Substitutions in a minibinder against a class I SAM-dependent methyltransferase

The surface that this binder covered on its target, a class I SAM-dependent methyltransferase, was made mostly of helices and loops, with hydrophobic side chains lying among polar and charged ones. The binder was a helical miniprotein of 68 residues. Every complex described here was modeled, and every outcome was a prediction rather than a measurement.

Target sequence: MSLSYKLRDLVLPRTEILKEAGIEEGYRVLDFGCGPGSYVLPVSRLVGERGVVYAVDKNPLAIATVNRLIAKNRLTNVRTILSDCNTGLPTESIDVVLLYDVIHDLGNRRSVLAELHRVLRRQGVLSVSDHHLTRGDIICAVSDGGLFELSTEGRRTYRFTKTVTEPEEKRDKEGTSIESP

Starting binder: MMTIEEAVEEFLRRLRSGELDKEAEERMGSSAGSYSSIENAKMQLVPEKLPEEVLDAIDDALDELEAE

The predicted pose of the binder on its target:
Amino acid sequence: MSLSYKLRDLVLPRTEILKEAGIEEGYRVLDFGCGPGSYVLPVSRLVGERGVVYAVDKNPLAIATVNRLIAKNRLTNVRTILSDCNTGLPTESIDVVLLYDVIHDLGNRRSVLAELHRVLRRQGVLSVSDHHLTRGDIICAVSDGGLFELSTEGRRTYRFTKTVTEPEEKRDKEGTSIESP
Amino acid sequence: MMTIEEAVEEFLRRLRSGELDKEAEERMGSSAGSYSSIENAKMQLVPEKLPEEVLDAIDDALDELEAE
């Protein structure tokens, strides 16, 4: 059974969703669980020739579908990766990770979050949306394990950032009251 | 002989009837449940043994449904 599908909302909400993710020209974007590529073309256009989209999916038919999309639209800045976790991408090489309608179906969630954390640059964004989960479930699932923390609740997505890795630096900044030797 | 328009209409009929969702489940197993019917249809288009012109026409029709 097909749910009511608002086709105009698909075009307009994708632009708004991707704006919430903070994607800019020149960005390197990872679409983890890309499916048939619903976000690939708009992201490819947003990042432009100096940027890149990495479209990752465990399903070979999804990857084949995205490859057809690439060829049909003559995209030069999209790379596909067939995987359920390991991307092969360099550490801290990605500006934005998209995780849309994926988190609910991950049997290997801990491993995936670790890989996304590894490839995401220090100030990068993990943008999450999932129609199968409540707000609380999304926040709990992504924050579990301490790798990511919620930064912003958008209208359609949740923006997460990497947990600050230097808590000793924060303790040093609070030393103003004990600066006396 | 089937025209391009007839092939597009037949594929869209299979989408609306749920046939493509059943085919997705047969090919992709439980993973098919993670995708919408339009997403499944796009992925089931790839294994179809149709001329490229016909595949492109069907793909365009699916994109229009998804984008409108």
């Amino acid at each position: 059974m097909s749910l009511s599908y608002k086709l105009r909302d698909l075009v307009l909400p994708r632009t708004e969703i991707l704006k919430e993710a903070g994607i800019e020209e020149g960005y390197r974007v990872l679409d983890f669980g890309c499916g048939p590529g619903s976000y690939v073309l708009p992201v490819s256009r947003l990042v432009g020739e100096r940027g890149v989209v990495y479209a990752v999916d465990k399903n070979p038919l999804a990857i084949a579908t995205v490859n057809r999309l690439i060829a049909k639209n003559r995209l030069t800045n999209v790379r596909t990766i067939l995987s359920d976790c390991n991307t092969g991408l360099p550490t801290e090489s990605i500006d934005v990770v998209l995780l849309y309608d994926v988190i609910h179906d991950l049997g290997n969630r801990r491993s995936v979050l670790a890989e996304l954390h590894r490839v995401l640059r220090r100030q990068g964004v993990l943008s999450v949306s999932d129609h199968h989960l409540t707000r609380g479930d999304i926040i709990c699932a992504v924050s579990d394990g301490g790798l990511f923390e919620l930064s912003t609740e958008g209208r359609r997505t949740y923006r997460f950032t990497k947990t600050v890795t230097e808590p000793e630096e924060k303790r040093d900044k609070e030393g103003t009251s004990i600066e006396s030797p | 002989m089937m025209t391009i328009e007839e092939a597009v209409e037949e594929f869209l009929r299979r989408l609306r009837s749920g046939e493509l969702d059943k085919e997705a489940e047969e090919r992709m197993g439980s993973s098919a449940g993670s995708y919408s019917s339009i997403e499944n249809a796009k992925m089931q288009l790839v294994p179809e043994k149709l001329p490229e012109e016909v595949l492109d026409a069907i793909d365009d029709a699916l994109d229009e449904l998804e984008a409108e």

Each variant was made from, and compared with, the best design up to that point, called the parent sequence.

The first variant had leucine in place of the binder's Ser31, which grazed target Lys58 from helix 3, and valine in place of Leu65, which had no lasting target contact in helix 5. The pair was predicted to be strongly deleterious. No reliable binding mode emerged, and the sparse original contacts did not explain why.

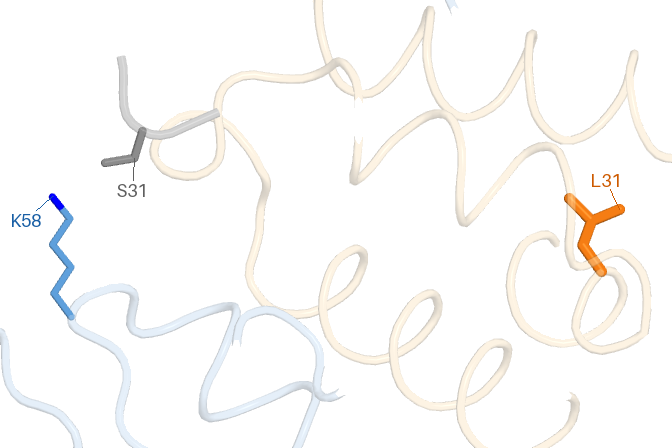
Leucine in place of Ser31 near target Lys58, overlaid on the parent's pose, with the old side chain gray, the new one orange and target residues blue. The close-ups each come from a single predicted structure, whose polar contacts are dashed; the description keeps to bonds found in a majority of the models.

Next came glutamate in place of the binder's Asp56, a helix 5 residue salt-bridged to target Arg68, and leucine in place of the terminal Glu68, which brushed target Arg8. This variant was inferior by the score and could not be placed with confidence. Glutamate keeps aspartate's charge, but its extra length may have suited the bridge poorly; the terminal substitution could equally have been responsible.

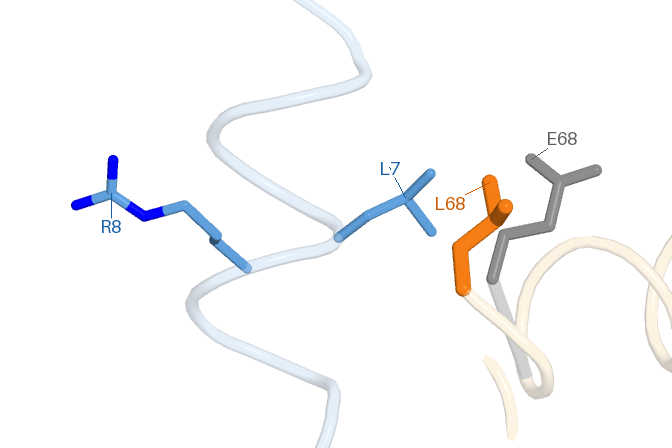
Leucine in place of Glu68, with target Leu7 and Arg8.

Tryptophan in place of Met43 altered a residue in binder helix 4 that rested against target Pro36, Leu61 and Ala62. By the score it was far inferior. The complex became uncertain, plausibly because a broad, rigid ring could not fit where flexible methionine had.

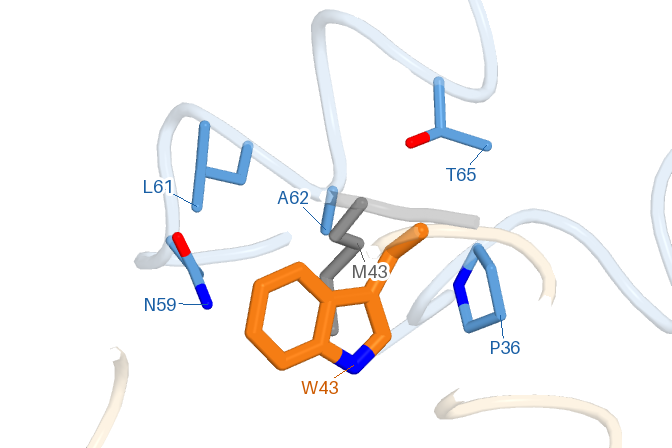
Tryptophan in place of Met43, among target Pro36, Leu61 and Ala62.

Methionine in place of the binder's Lys42, which lay against target Pro36 from helix 4, was combined with valine in place of Leu65. The predicted effect was very deleterious, with no dependable pose. Losing lysine's charge may have mattered, although the valine had now appeared in two unfavorable variants.

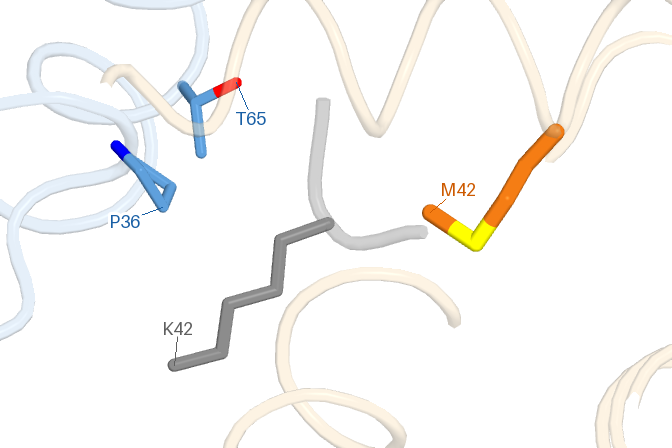
Methionine in place of Lys42, overlaid on the parent's pose near target Pro36 and Thr65.

Serine in place of Met28 shortened a side chain in binder helix 2 that touched target Asn59 and Leu61. It proved much inferior by the score. The binder's position was left unresolved, perhaps because small, polar serine could not cover the target's leucine.

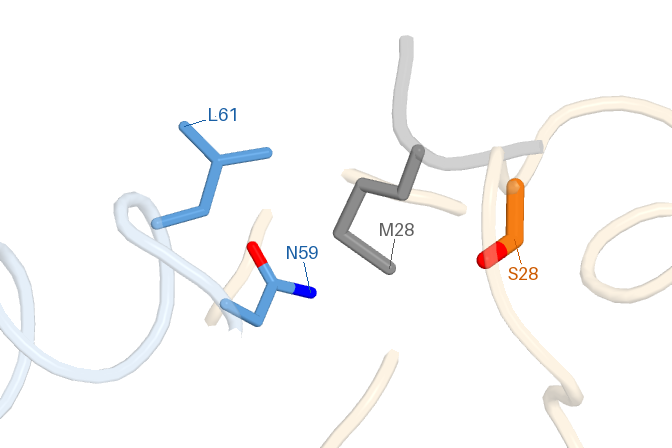
Serine in place of Met28, with target Asn59 and Leu61.

Another variant put tyrosine in place of the binder's Asp60, the helix 5 salt-bridge partner of target Lys72, and isoleucine in place of Glu68, near target Arg8. These were predicted to be highly deleterious and gave no trustworthy complex. Both removed negative charge beside basic target residues, a possible cause that could not be assigned to either alone.

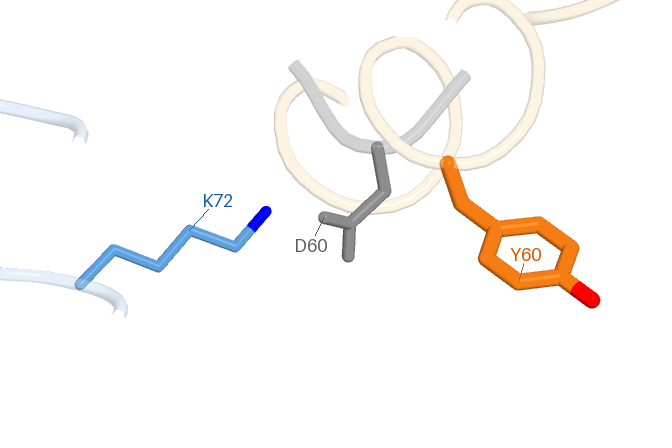
Tyrosine in place of Asp60, with target Lys72.

The binder then received leucine in place of Glu23, in helix 2 without a stable target contact, and leucine in place of Pro47, in helix 4 against target Leu61. The result was superior by the score and became the parent sequence. Leu47 still met target Leu61 and Leu23 remained unengaged, while binder Met43 lost its contact with target Pro36. Replacing proline may have steadied the helix or improved hydrophobic packing, but neither substitution was tested alone.

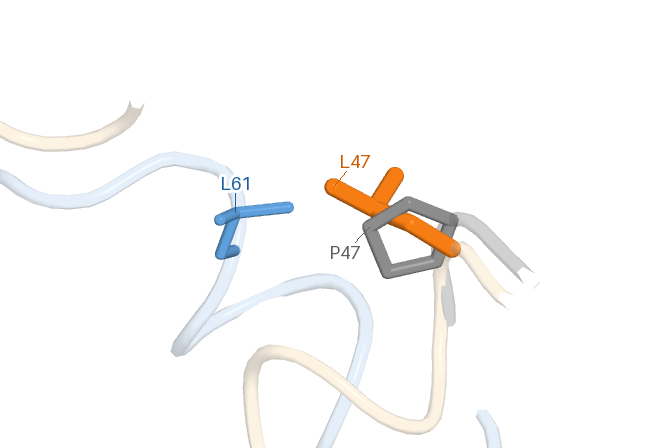
Leucine in place of Pro47, with target Leu61.

In helix 4 of that parent, serine in place of Glu39 and isoleucine in place of Leu47 changed residues contacting target Pro36 and Leu61, respectively. The combination was far inferior by the score, and its placement was unreliable. Serine's short reach or isoleucine's branching near the backbone might have disturbed the packing.

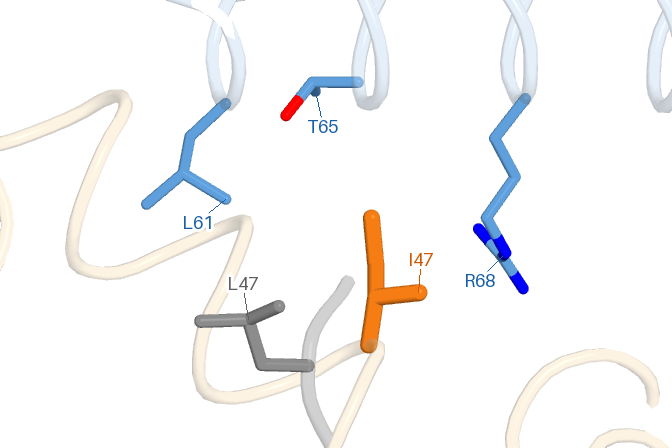
Isoleucine in place of Leu47, overlaid on the parent's pose near target Leu61, Thr65 and Arg68.

Serine in place of Asp63 and arginine in place of Glu64 affected binder helix 5, where neither original residue consistently touched the target. The prediction was strongly deleterious, with no settled binding mode. Direct contacts offered no explanation, though a less acidic helix might have been less attracted to the basic target surface.

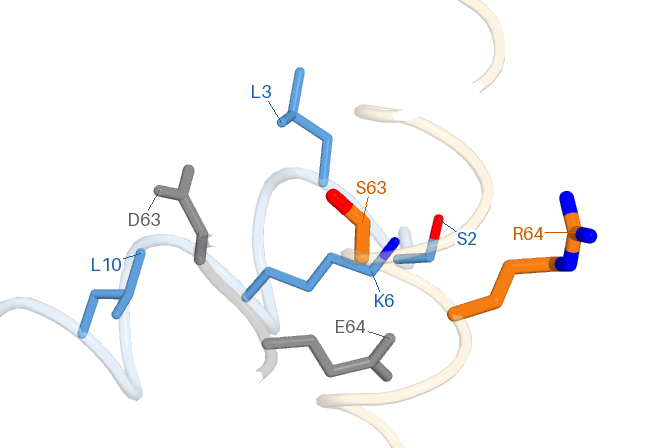
Serine in place of Asp63 and arginine in place of Glu64, overlaid on the parent's pose near target Lys6 and Leu10.

In binder helix 2, tyrosine went in place of Arg27, by then without a persistent target contact, and phenylalanine in place of Met28, which leaned on target Leu61. By the score, this was much inferior. No convincing complex resulted; taken with the earlier serine, this hinted that position 28 needed both length and flexibility, though the tyrosine clouded that reading.

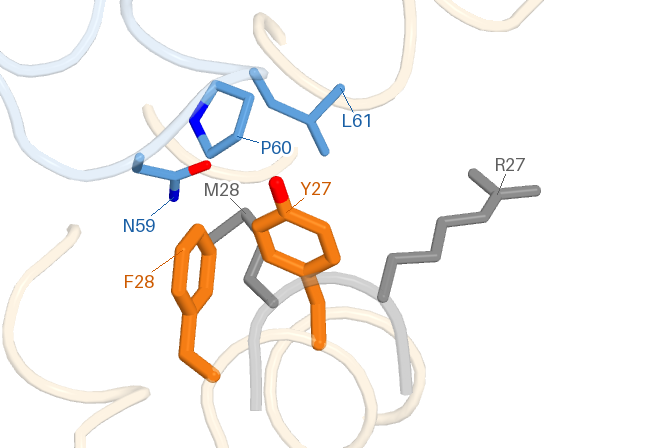
Tyrosine in place of Arg27 and phenylalanine in place of Met28, overlaid on the parent's pose near target Asn59, Pro60 and Leu61.

Leucine in place of the binder's Glu39, beside target Pro36, accompanied glutamate in place of Asp60, paired with target Lys72. Together they were predicted to be severely deleterious, leaving the pose in doubt. Position 39 may have needed its acid, or the bridge at 60 the shorter side chain.

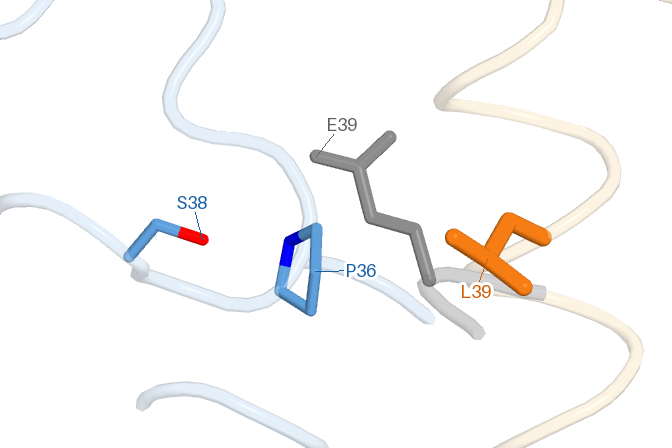
Leucine in place of Glu39, overlaid on the parent's pose near target Pro36 and Ser38.

Lysine in place of Leu55 changed a residue of binder helix 5 that lay along target Arg68. It was predicted to be beneficial and joined the parent sequence. Lysine preserved the contact, presumably through its hydrocarbon stem, while its charged tip may have tolerated solvent better. The contacts alone did not account for the gain.

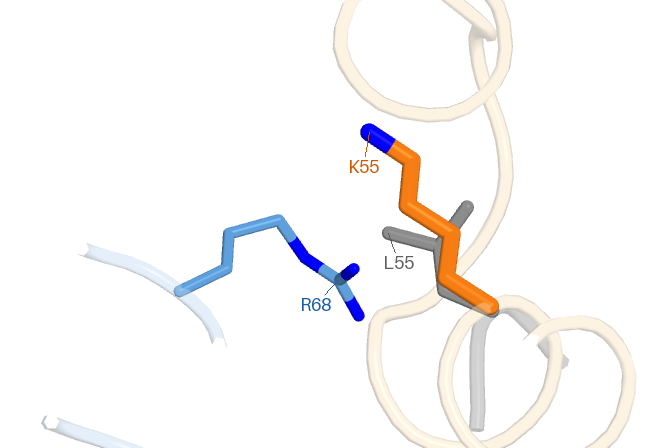
Lysine in place of Leu55, with target Arg68.

Glutamine in place of Glu68 neutralized the binder's last side chain, which had no regular target partner in this parent. The variant was far inferior by the score and lacked a credible pose. Every replacement of this glutamate had come in a poorer variant, suggesting a longer-range role for its charge that the contacts did not show.

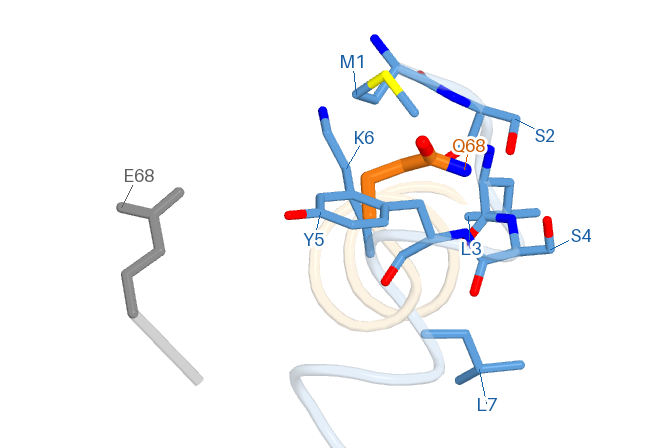
Glutamine in place of Glu68, overlaid on the parent's pose near target Met1 through Leu7.

Phenylalanine in place of Lys42 put a ring where the binder met target Pro36. This single substitution was predicted to be strongly deleterious. The interface could not be modeled reliably, and, as with methionine, the loss of a flexible, positively charged side chain was a plausible cause.

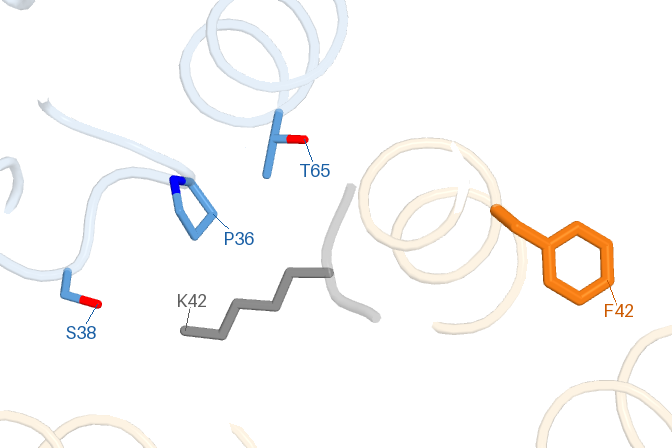
Phenylalanine in place of Lys42, overlaid on the parent's pose near target Pro36, Ser38 and Thr65.

Tyrosine in place of Lys42 was paired with methionine in place of Lys55, at the binder's contacts with target Pro36 and Arg68, respectively. The pair came out much inferior by the score. In a shifted pose, Tyr42 touched target Thr65 and hydrogen-bonded to target Arg68, against which Met55 also rested. Binder Asp56 gained a salt bridge to target Lys72, while binder Val46 lost target Ala64. The new polar contacts apparently did not make up for the altered seating of helix 4.

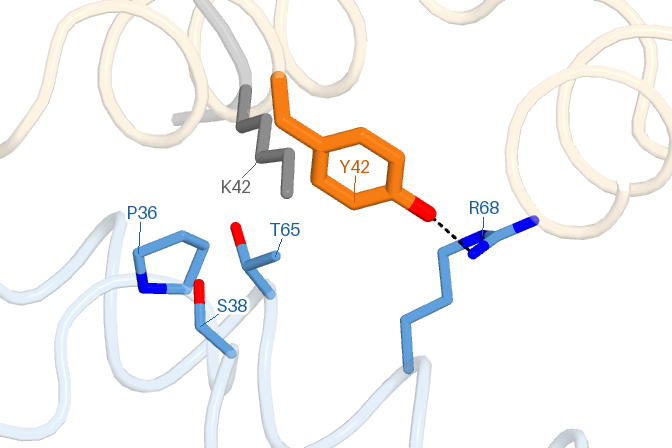
Tyrosine in place of Lys42, with target Pro36, Thr65 and Arg68.

Lysine in place of the binder's Glu26, in helix 2 with no sustained target contact, came with methionine in place of Gln44, which skimmed target Leu61 from helix 4. This variant was superior by the score, and both substitutions were kept. Lys26 found no partner, Met44 still only skimmed the leucine, and binder Lys55 now held its charge near that of target Arg68. Those contacts did not explain the improvement, which might have arisen within the binder's own fold.

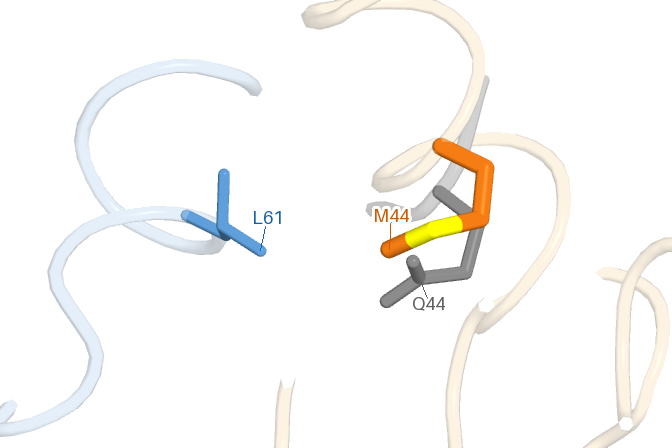
Methionine in place of Gln44, with target Leu61.

That variant was the best overall, carrying Leu23, Lys26, Met44, Leu47 and Lys55. It was far superior to the starting design by the score, and its interface was predicted with confidence.

Final binder: MMTIEEAVEEFLRRLRSGELDKLAEKRMGSSAGSYSSIENAKMMLVLEKLPEEVKDAIDDALDELEAE

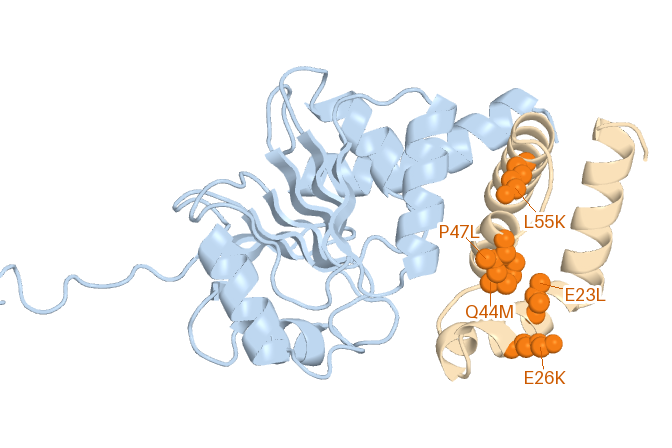
The whole final complex, with the target pale blue, the binder pale orange and side chains that differ from the start as orange spheres.

Overall, the predictions favored a binder that covered the target's Leu61 region with nonaromatic hydrophobic side chains: Met28, Met43 and Leu47 on that leucine, and Val46 on target Ala64 and Thr65. Beside this patch, the binder's long, charged Glu39 and Lys42 lay against target Pro36, and its Tyr35, never varied, hydrogen-bonded to target Asn59. They also favored an acidic helix 5, with Glu52 and Asp56 bridging to target Arg68, Asp59 and Asp60 to target Lys72, and Glu66 to target Arg14, although lysine was preferred to leucine at binder position 55.

The clearest things to avoid, each predicted to be deleterious on its own, were serine at binder position 28, tryptophan at 43, phenylalanine at 42 and glutamine at 68. Removing or lengthening the helix 5 acids was also disfavored wherever it was tried, though that evidence came only from paired substitutions.